# Mutating a minibinder against a bacterial UBP-type domain

A tryptophan on a β-strand marked the binding site of the target, a bacterial UBP-type domain-containing protein. The binder was a helical protein of 87 residues. All structures were computer models, and the effects on binding were predicted from their interfaces rather than measured.

Target sequence: MGLTQCEHVPATPAAPLSDRCEECGSGHSLRLCATCGHVGCCESQRGHGRAHALEAGHPVILSLPLSARSFTWCYEHRGYVQSPAELGAPAAKG

Starting design: SPEDIIRILMKEMRRLMEELEEKKERVKEIDEEKSENLEFLLEMVRNFIDQVENDGMNPEFVIYIAIDQIEELEELIEAVKELIRRS

This is the structural model for those sequences.
Amino acid sequence: MGLTQCEHVPATPAAPLSDRCEECGSGHSLRLCATCGHVGCCESQRGHGRAHALEAGHPVILSLPLSARSFTWCYEHRGYVQSPAELGAPAAKG
Amino acid sequence: SPEDIIRILMKEMRRLMEELEEKKERVKEIDEEKSENLEFLLEMVRNFIDQVENDGMNPEFVIYIAIDQIEELEELIEAVKELIRRS
């Protein structure tokens, strides 16, 4: 079967608002908020992606940079979920 | 083979998880924020392993995620070692 479909995943994820963590400036292991485009660092750093997800109620993050290989995590499902259908298209321009 | 690569990566992930688990209580005593991040990373890795074993994920995708998680585990282990050393 494969990854769970998640009702929180938008068909087209929001564009990243930054090329680095908006809170601390980190440039690696970044997560995109699929709902609003917030960019935050992962738990191995300062966990700003998770903090945003919890504070804003936006439970879905994607790995950056966005590509066909990006993974999607949902804090409500507490697991990896099926990625948005539109994930790979913009990567060809950037 | 992809199956062999996944087996190796999963073994390494479990080894790194054990190292973090050993430090968990010490970190909790000295840095609440780091302790919380440690707990969530361990939960994410445990849930990923469960998904690999039970949900039939694409092998290439499994390998990609596992490499990312190993990098995260290694990064956090180094930060935790430094935290403990300085405490």

At the start, binder helix 2 lay against target W73, R50 and the strand from R78 to Y80. Helix 3 met target F71, R31 and S44, and the loop between these helices reached the target's N-terminus. Each candidate was made from the best design so far and compared with it.

## L41A and L76V

The candidate carrying L41A and L76V ranked far lower and was discarded. In helix 2, A41 rested against target E43, which leucine had only grazed, and in helix 3, V76 still packed on target S44. Elsewhere, binder N37 left target E43, and binder E75 lost its hydrogen bond to target S44. Shortening two leucines may have loosened the binder's own packing, but their effects could not be separated.

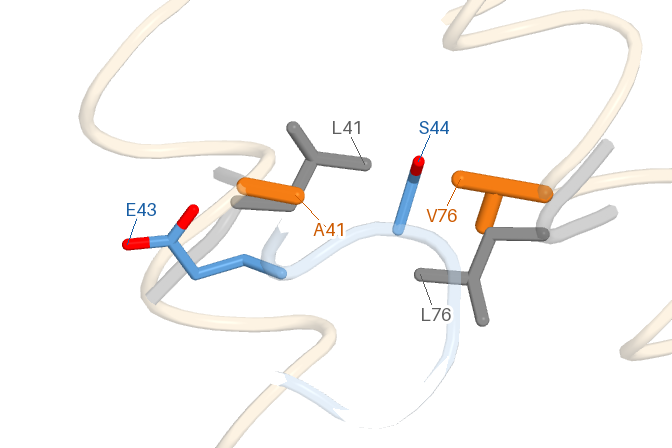
L76V and L41A beside target E43 and S44, with old side chains in gray, new ones in orange and target residues in blue. Each close-up shows one of several predicted models, with close polar atoms joined by dashes; the text follows the consensus of the predictions, so the two can differ.

## I65V and E75D

Combining I65V and E75D in helix 3 left the ranking about the same. Valine preserved the hydrophobic packing on target F71 and Y80. The shorter D75 hardly reached target S44 and lacked the glutamate's hydrogen bonds to target H28 and S44, suggesting that these were dispensable. The starting design was retained.

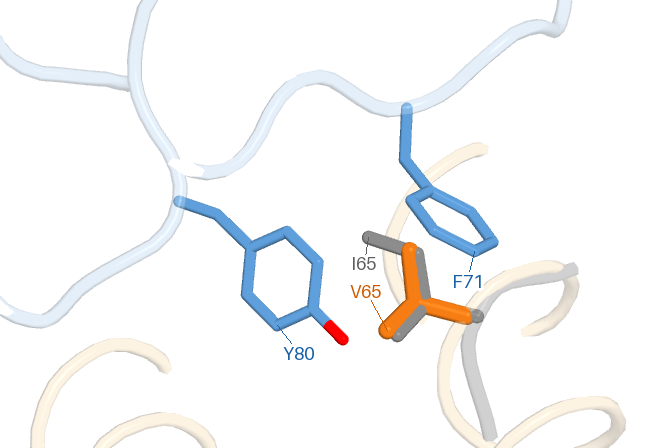
I65V with target F71 and Y80.

## N47A and E75T

With N47A and E75T, the rank was essentially unchanged, and neither was kept. In helix 2, position 47 exchanged a hydrogen bond to the backbone of target R78 for packing on target W73. T75 stayed against target S44 without the glutamate's hydrogen bonds. The new nonpolar contact may have offset the polar losses.

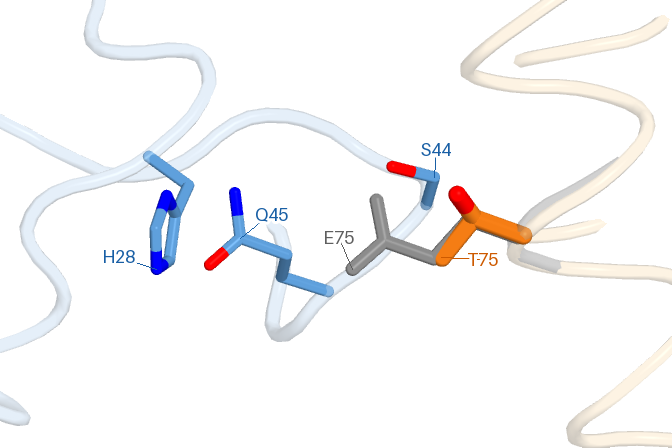
E75T with target H28, S44 and Q45.

## F61Q

F61Q ranked higher and became the best design so far. The phenylalanine, in helix 3, had packed on target L3, S70 and F71, whereas glutamine only brushed L3 and S70. The contacts did not explain the gain, although a flexible polar side chain may have fitted this spot more easily than a bulky ring.

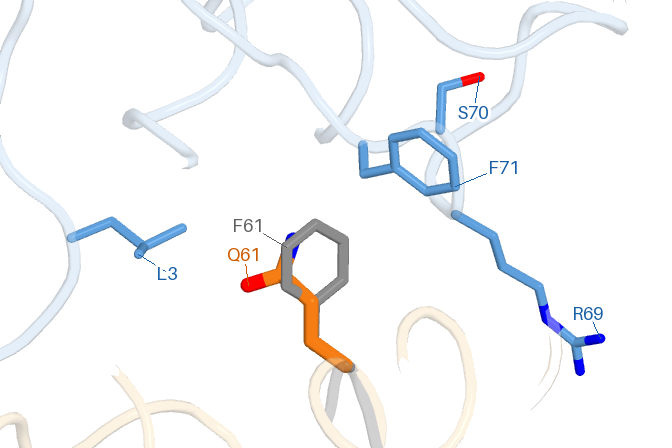
F61Q with target L3, R69, S70 and F71.

## Y64H

Y64H made little difference to the rank and was not adopted. This helix 3 tyrosine had packed on target R69 and F71. The smaller histidine lost F71 but stayed on R69 and hydrogen-bonded to its backbone, apparently an even trade.

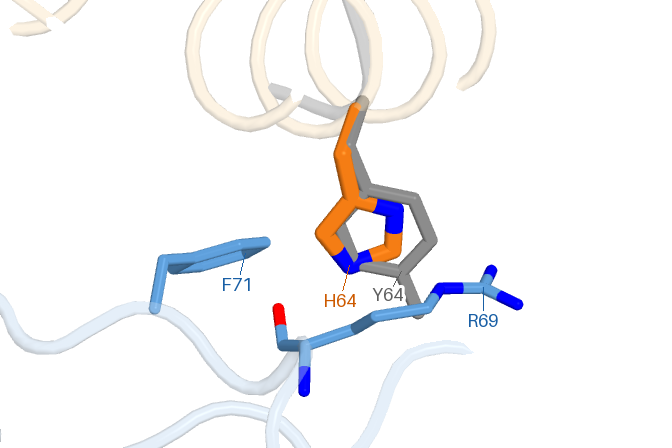
Y64H with target R69 and F71.

## E60Q

The E60Q candidate ranked level with the best design so far and was set aside. At the beginning of helix 3, glutamate had scarcely met target R69, and glutamine made no lasting contact. Removing the charge therefore seemed to cost little.

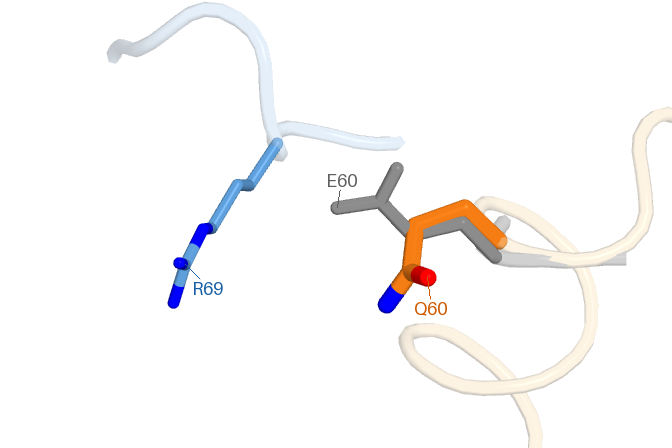
E60Q with target R69.

## F40Y and E43M

Together, F40Y and E43M in helix 2 ranked higher, and both were carried forward. Y40 kept the phenylalanine's packing on target R50 and also reached target E43 and Y75. Binder M43 replaced a salt bridge to target R78 with packing on both R78 and W73. Binder E72 also gained a hydrogen bond to the backbone of target S44. Wider coverage of aromatic rings and arginine stems plausibly helped, though neither mutation could be credited alone.

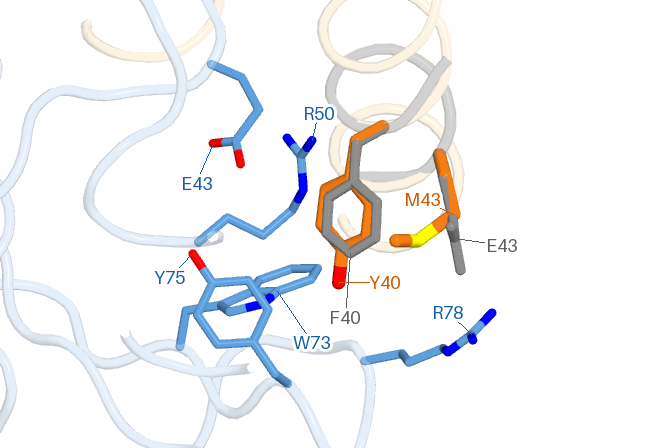
F40Y and E43M with target E43, R50, W73, Y75 and R78.

## E33Y

E33Y ranked about the same and was not kept. In helix 2, a salt bridge to target R46 gave way to packing on that arginine and a hydrogen bond to its backbone. Binder E72 lost its bond to the backbone of target S44. The gains and losses appeared to balance.

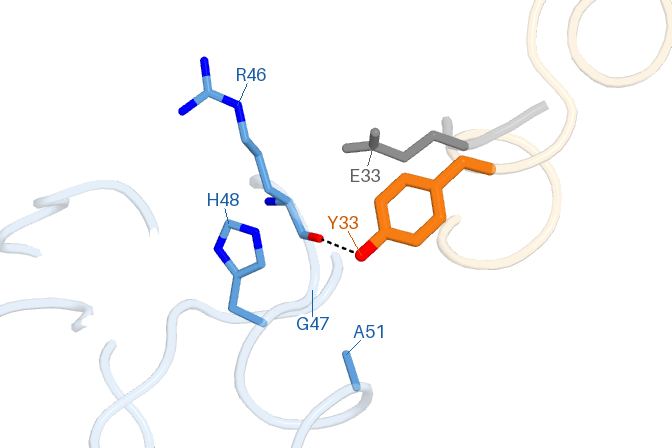
E33Y with target R46, G47, H48 and A51.

## Y64H with Y40 and M43 present

On the updated design, Y64H again left the rank about level. This time histidine retained the tyrosine's packing on both target R69 and F71 while bonding to the R69 backbone. The added bond brought no evident advantage, and tyrosine stayed.

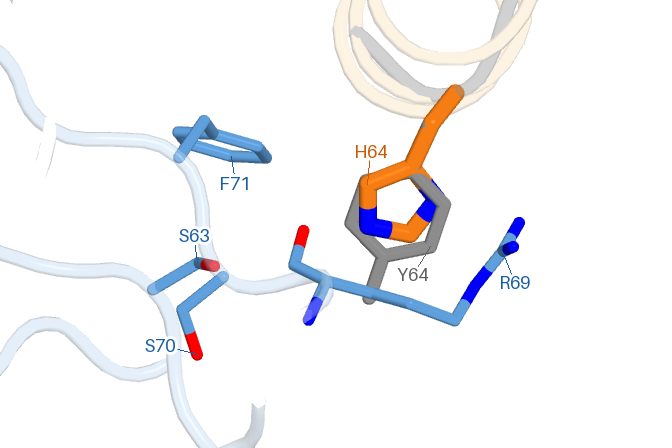
Y64H with target S63, R69, S70 and F71.

## E75R

Reversing a charge with E75R hardly moved the ranking, and the mutation was dropped. Glutamate had packed on and hydrogen-bonded to target H28 and S44. Arginine kept the S44 contacts and bonded to target S29 in place of H28, suggesting that this polar patch accepted either charge.

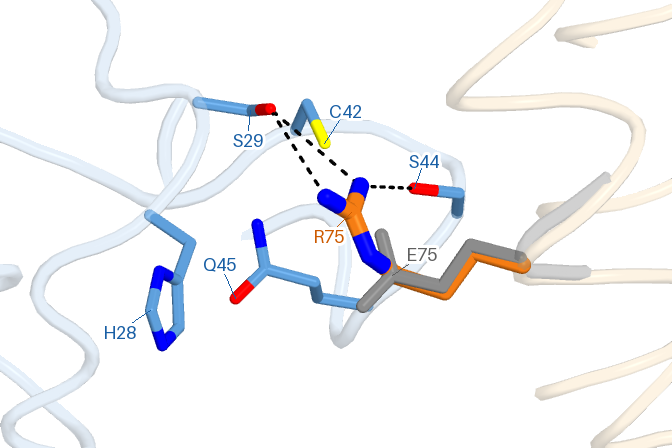
E75R with target H28, S29, C42, S44 and Q45.

## Y64D

Y64D ranked on a par with the best design so far, which was retained. Aspartate gave up the ring's packing on target R69 and F71 but formed a salt bridge with R69. An arginine can pair with either a ring or a carboxylate, and here the two seemed comparable.

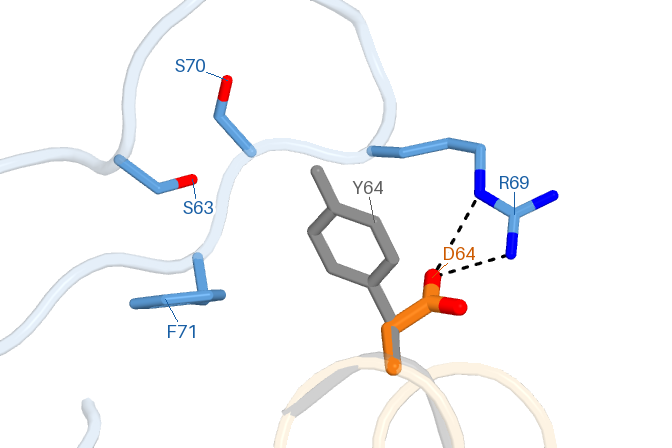
Y64D with target S63, R69, S70 and F71.

## E36R and E60D

The pair E36R and E60D produced no clear change in rank and was not adopted. Position 36 in helix 2 had formed a salt bridge with target R50 in the starting design, but by now glutamate only skimmed it, as did arginine. Neither acid at position 60 held a target contact, so little was at stake.

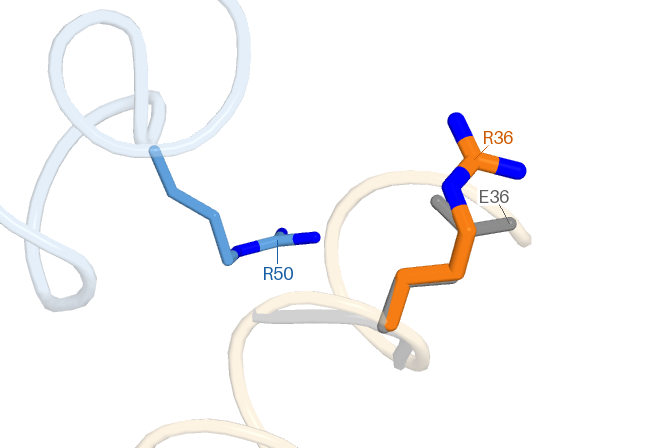
E36R with target R50.

## D55P and E60L

A candidate with D55P and E60L ranked about level and was set aside. In the binder's loop, proline lost the aspartate's marginal contact with target G2. L60, like the glutamate before it, made no persistent contact. Binder Y64 slipped off target F71 at no apparent cost.

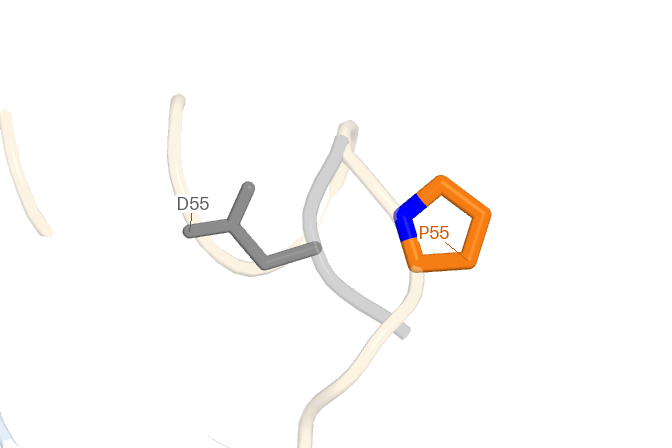
D55P, with no target residue near enough to be drawn.

## E72R and E75D

Introducing E72R and E75D left the rank much as it was, and neither was kept. In helix 3, E72 had formed a salt bridge with target R31 and a hydrogen bond to the backbone of target S44, while lying near the like-charged target E43. Arginine lost both bonds and faced the positive R31, but still packed on target C42 and S44. D75 again lost the glutamate's hydrogen bonds. Relief of repulsion from target E43 may have compensated, but the contacts did not fully explain this tolerance.

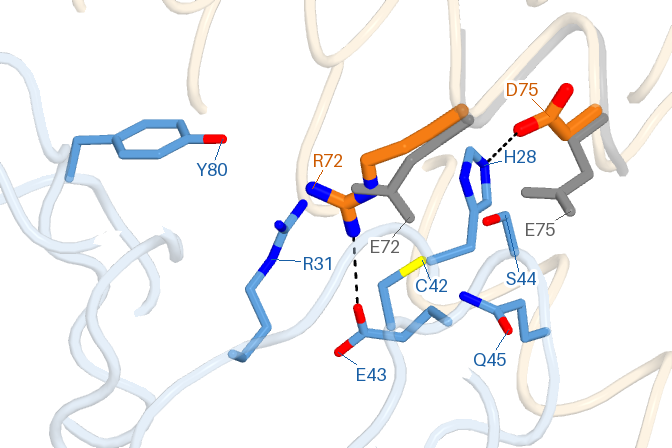
E72R and E75D with target H28, R31, C42, E43, S44, Q45 and Y80.

## M43Y

M43Y ranked neither clearly higher nor lower, so methionine stayed. Tyrosine lost the packing on target W73 but remained against target R78 and hydrogen-bonded to it, perhaps making up the difference. Binder E72 lost its bond to the backbone of target S44.

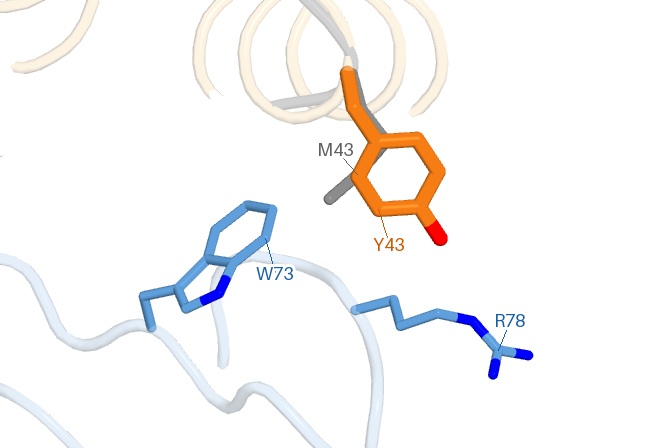
M43Y with target W73 and R78.

## E36T and G56Q

E36T with G56Q ranked higher, giving a new best design so far. T36 remained as marginal to target R50 as glutamate had been. In the loop, G56 had only brushed target M1 and G2, whereas Q56 formed a backbone-to-backbone hydrogen bond with target L3. Binder M57 gained packing on target Y80 and binder E72 a hydrogen bond to target S44, while binder Y40 left target E43. Replacing a flexible glycine may have steadied the loop, although G56Q was never tested alone.

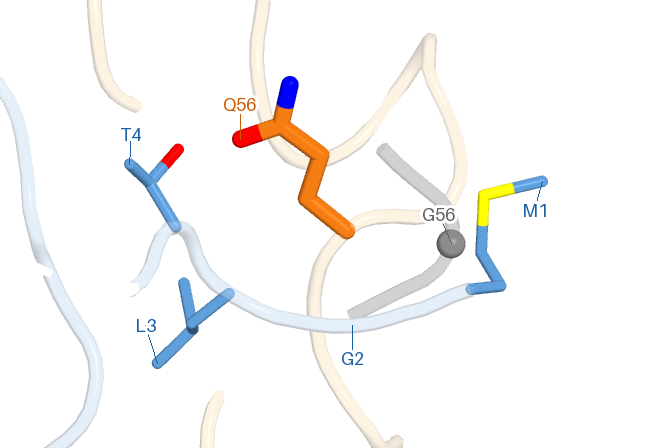
G56Q with target M1, G2, L3 and T4.

## Y40N

The Y40N candidate ranked lower and was discarded. Asparagine still packed on target R50 but lost the tyrosine's contact with target Y75. Hydrogen bonds from binder N37 to target R50 and from binder E72 to target S44 also disappeared. A large ring was probably needed to span R50 and Y75.

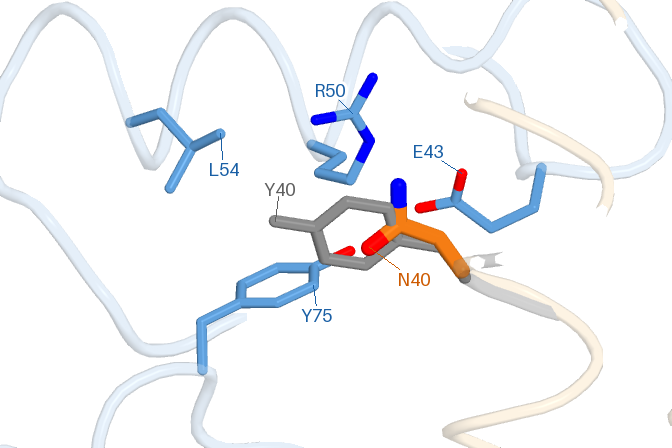
Y40N with target E43, R50, L54 and Y75.

## M43H and L76S

Pairing M43H with L76S sent the rank far lower, and neither was retained. Histidine lost methionine's packing on target W73 and only grazed R78, while serine hardly reached target S44, where leucine had packed. Binder Y40 regained target E43, but binder E72 lost a hydrogen bond to target S44. Both large drops involved shortening L76, which implicated that leucine without isolating it.

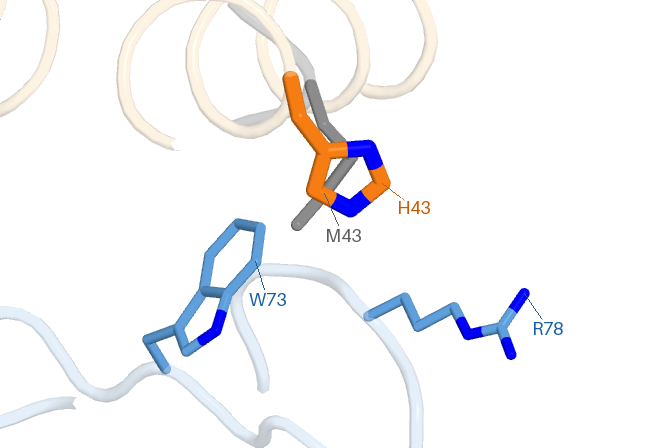
M43H with target W73 and R78.

## N37R

N37R ranked about the same and was not adopted. This helix 2 asparagine had hydrogen-bonded to target R50. Arginine instead bonded to the backbone of target E43 and Q45 and packed on both and on R46. Binder Y40 gained contact with target E43 as binder M44 lost it, and binder E72 lost a hydrogen bond to target S44. Contacts seemed to have been redistributed without net benefit.

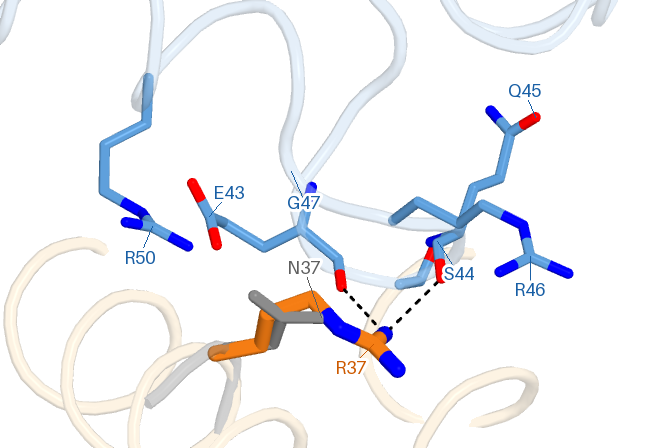
N37R with target E43, S44, Q45, R46, G47 and R50.

## The final design and the target's preferences

The best design overall carried E36T, F40Y, E43M, G56Q and F61Q. It ranked far higher than the start, and its interface was predicted with confidence.

Final design: SPEDIIRILMKEMRRLMEELEEKKERVKEIDEEKSTNLEYLLMMVRNFIDQVENDQMNPEQVIYIAIDQIEELEELIEAVKELIRRS

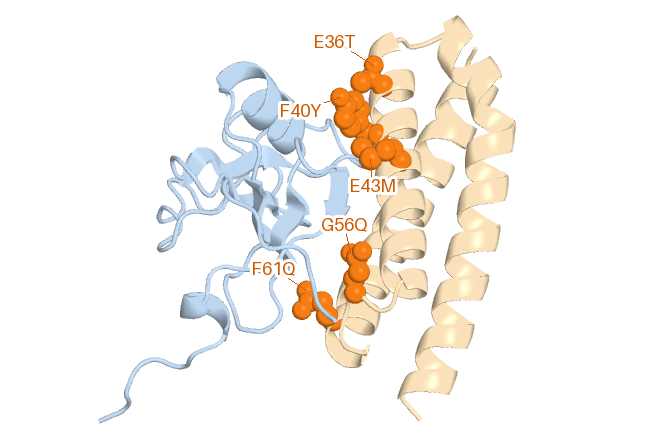
The final complex, with the target in pale blue, the binder in pale orange and side chains that differ from the start as orange spheres.

In helix 2, the predictions favored tyrosine at position 40, spanning target R50 and Y75, and methionine or tyrosine at 43, against target R78. Binder M44 covered target W73, while binder F48, M57 and I65 packed around target Y80. Binder Q51 and Q69 hydrogen-bonded to Y80, and binder D68 paired with target R31. Apart from I65, these supporting residues were never mutated, so their roles rested on modelled contacts alone.

Near the target's N-terminus, the predictions favored glutamine over phenylalanine at binder position 61, and a loop whose backbone bonded to target L3. Binder positions 60, 64 and 75 tolerated varied chemistry, and extra salt bridges or hydrogen bonds did not reliably raise the rank. The changes to avoid were a small polar residue at 40 and, with less certainty because they came in pairs, shortening L76 or L41 or placing histidine at 43.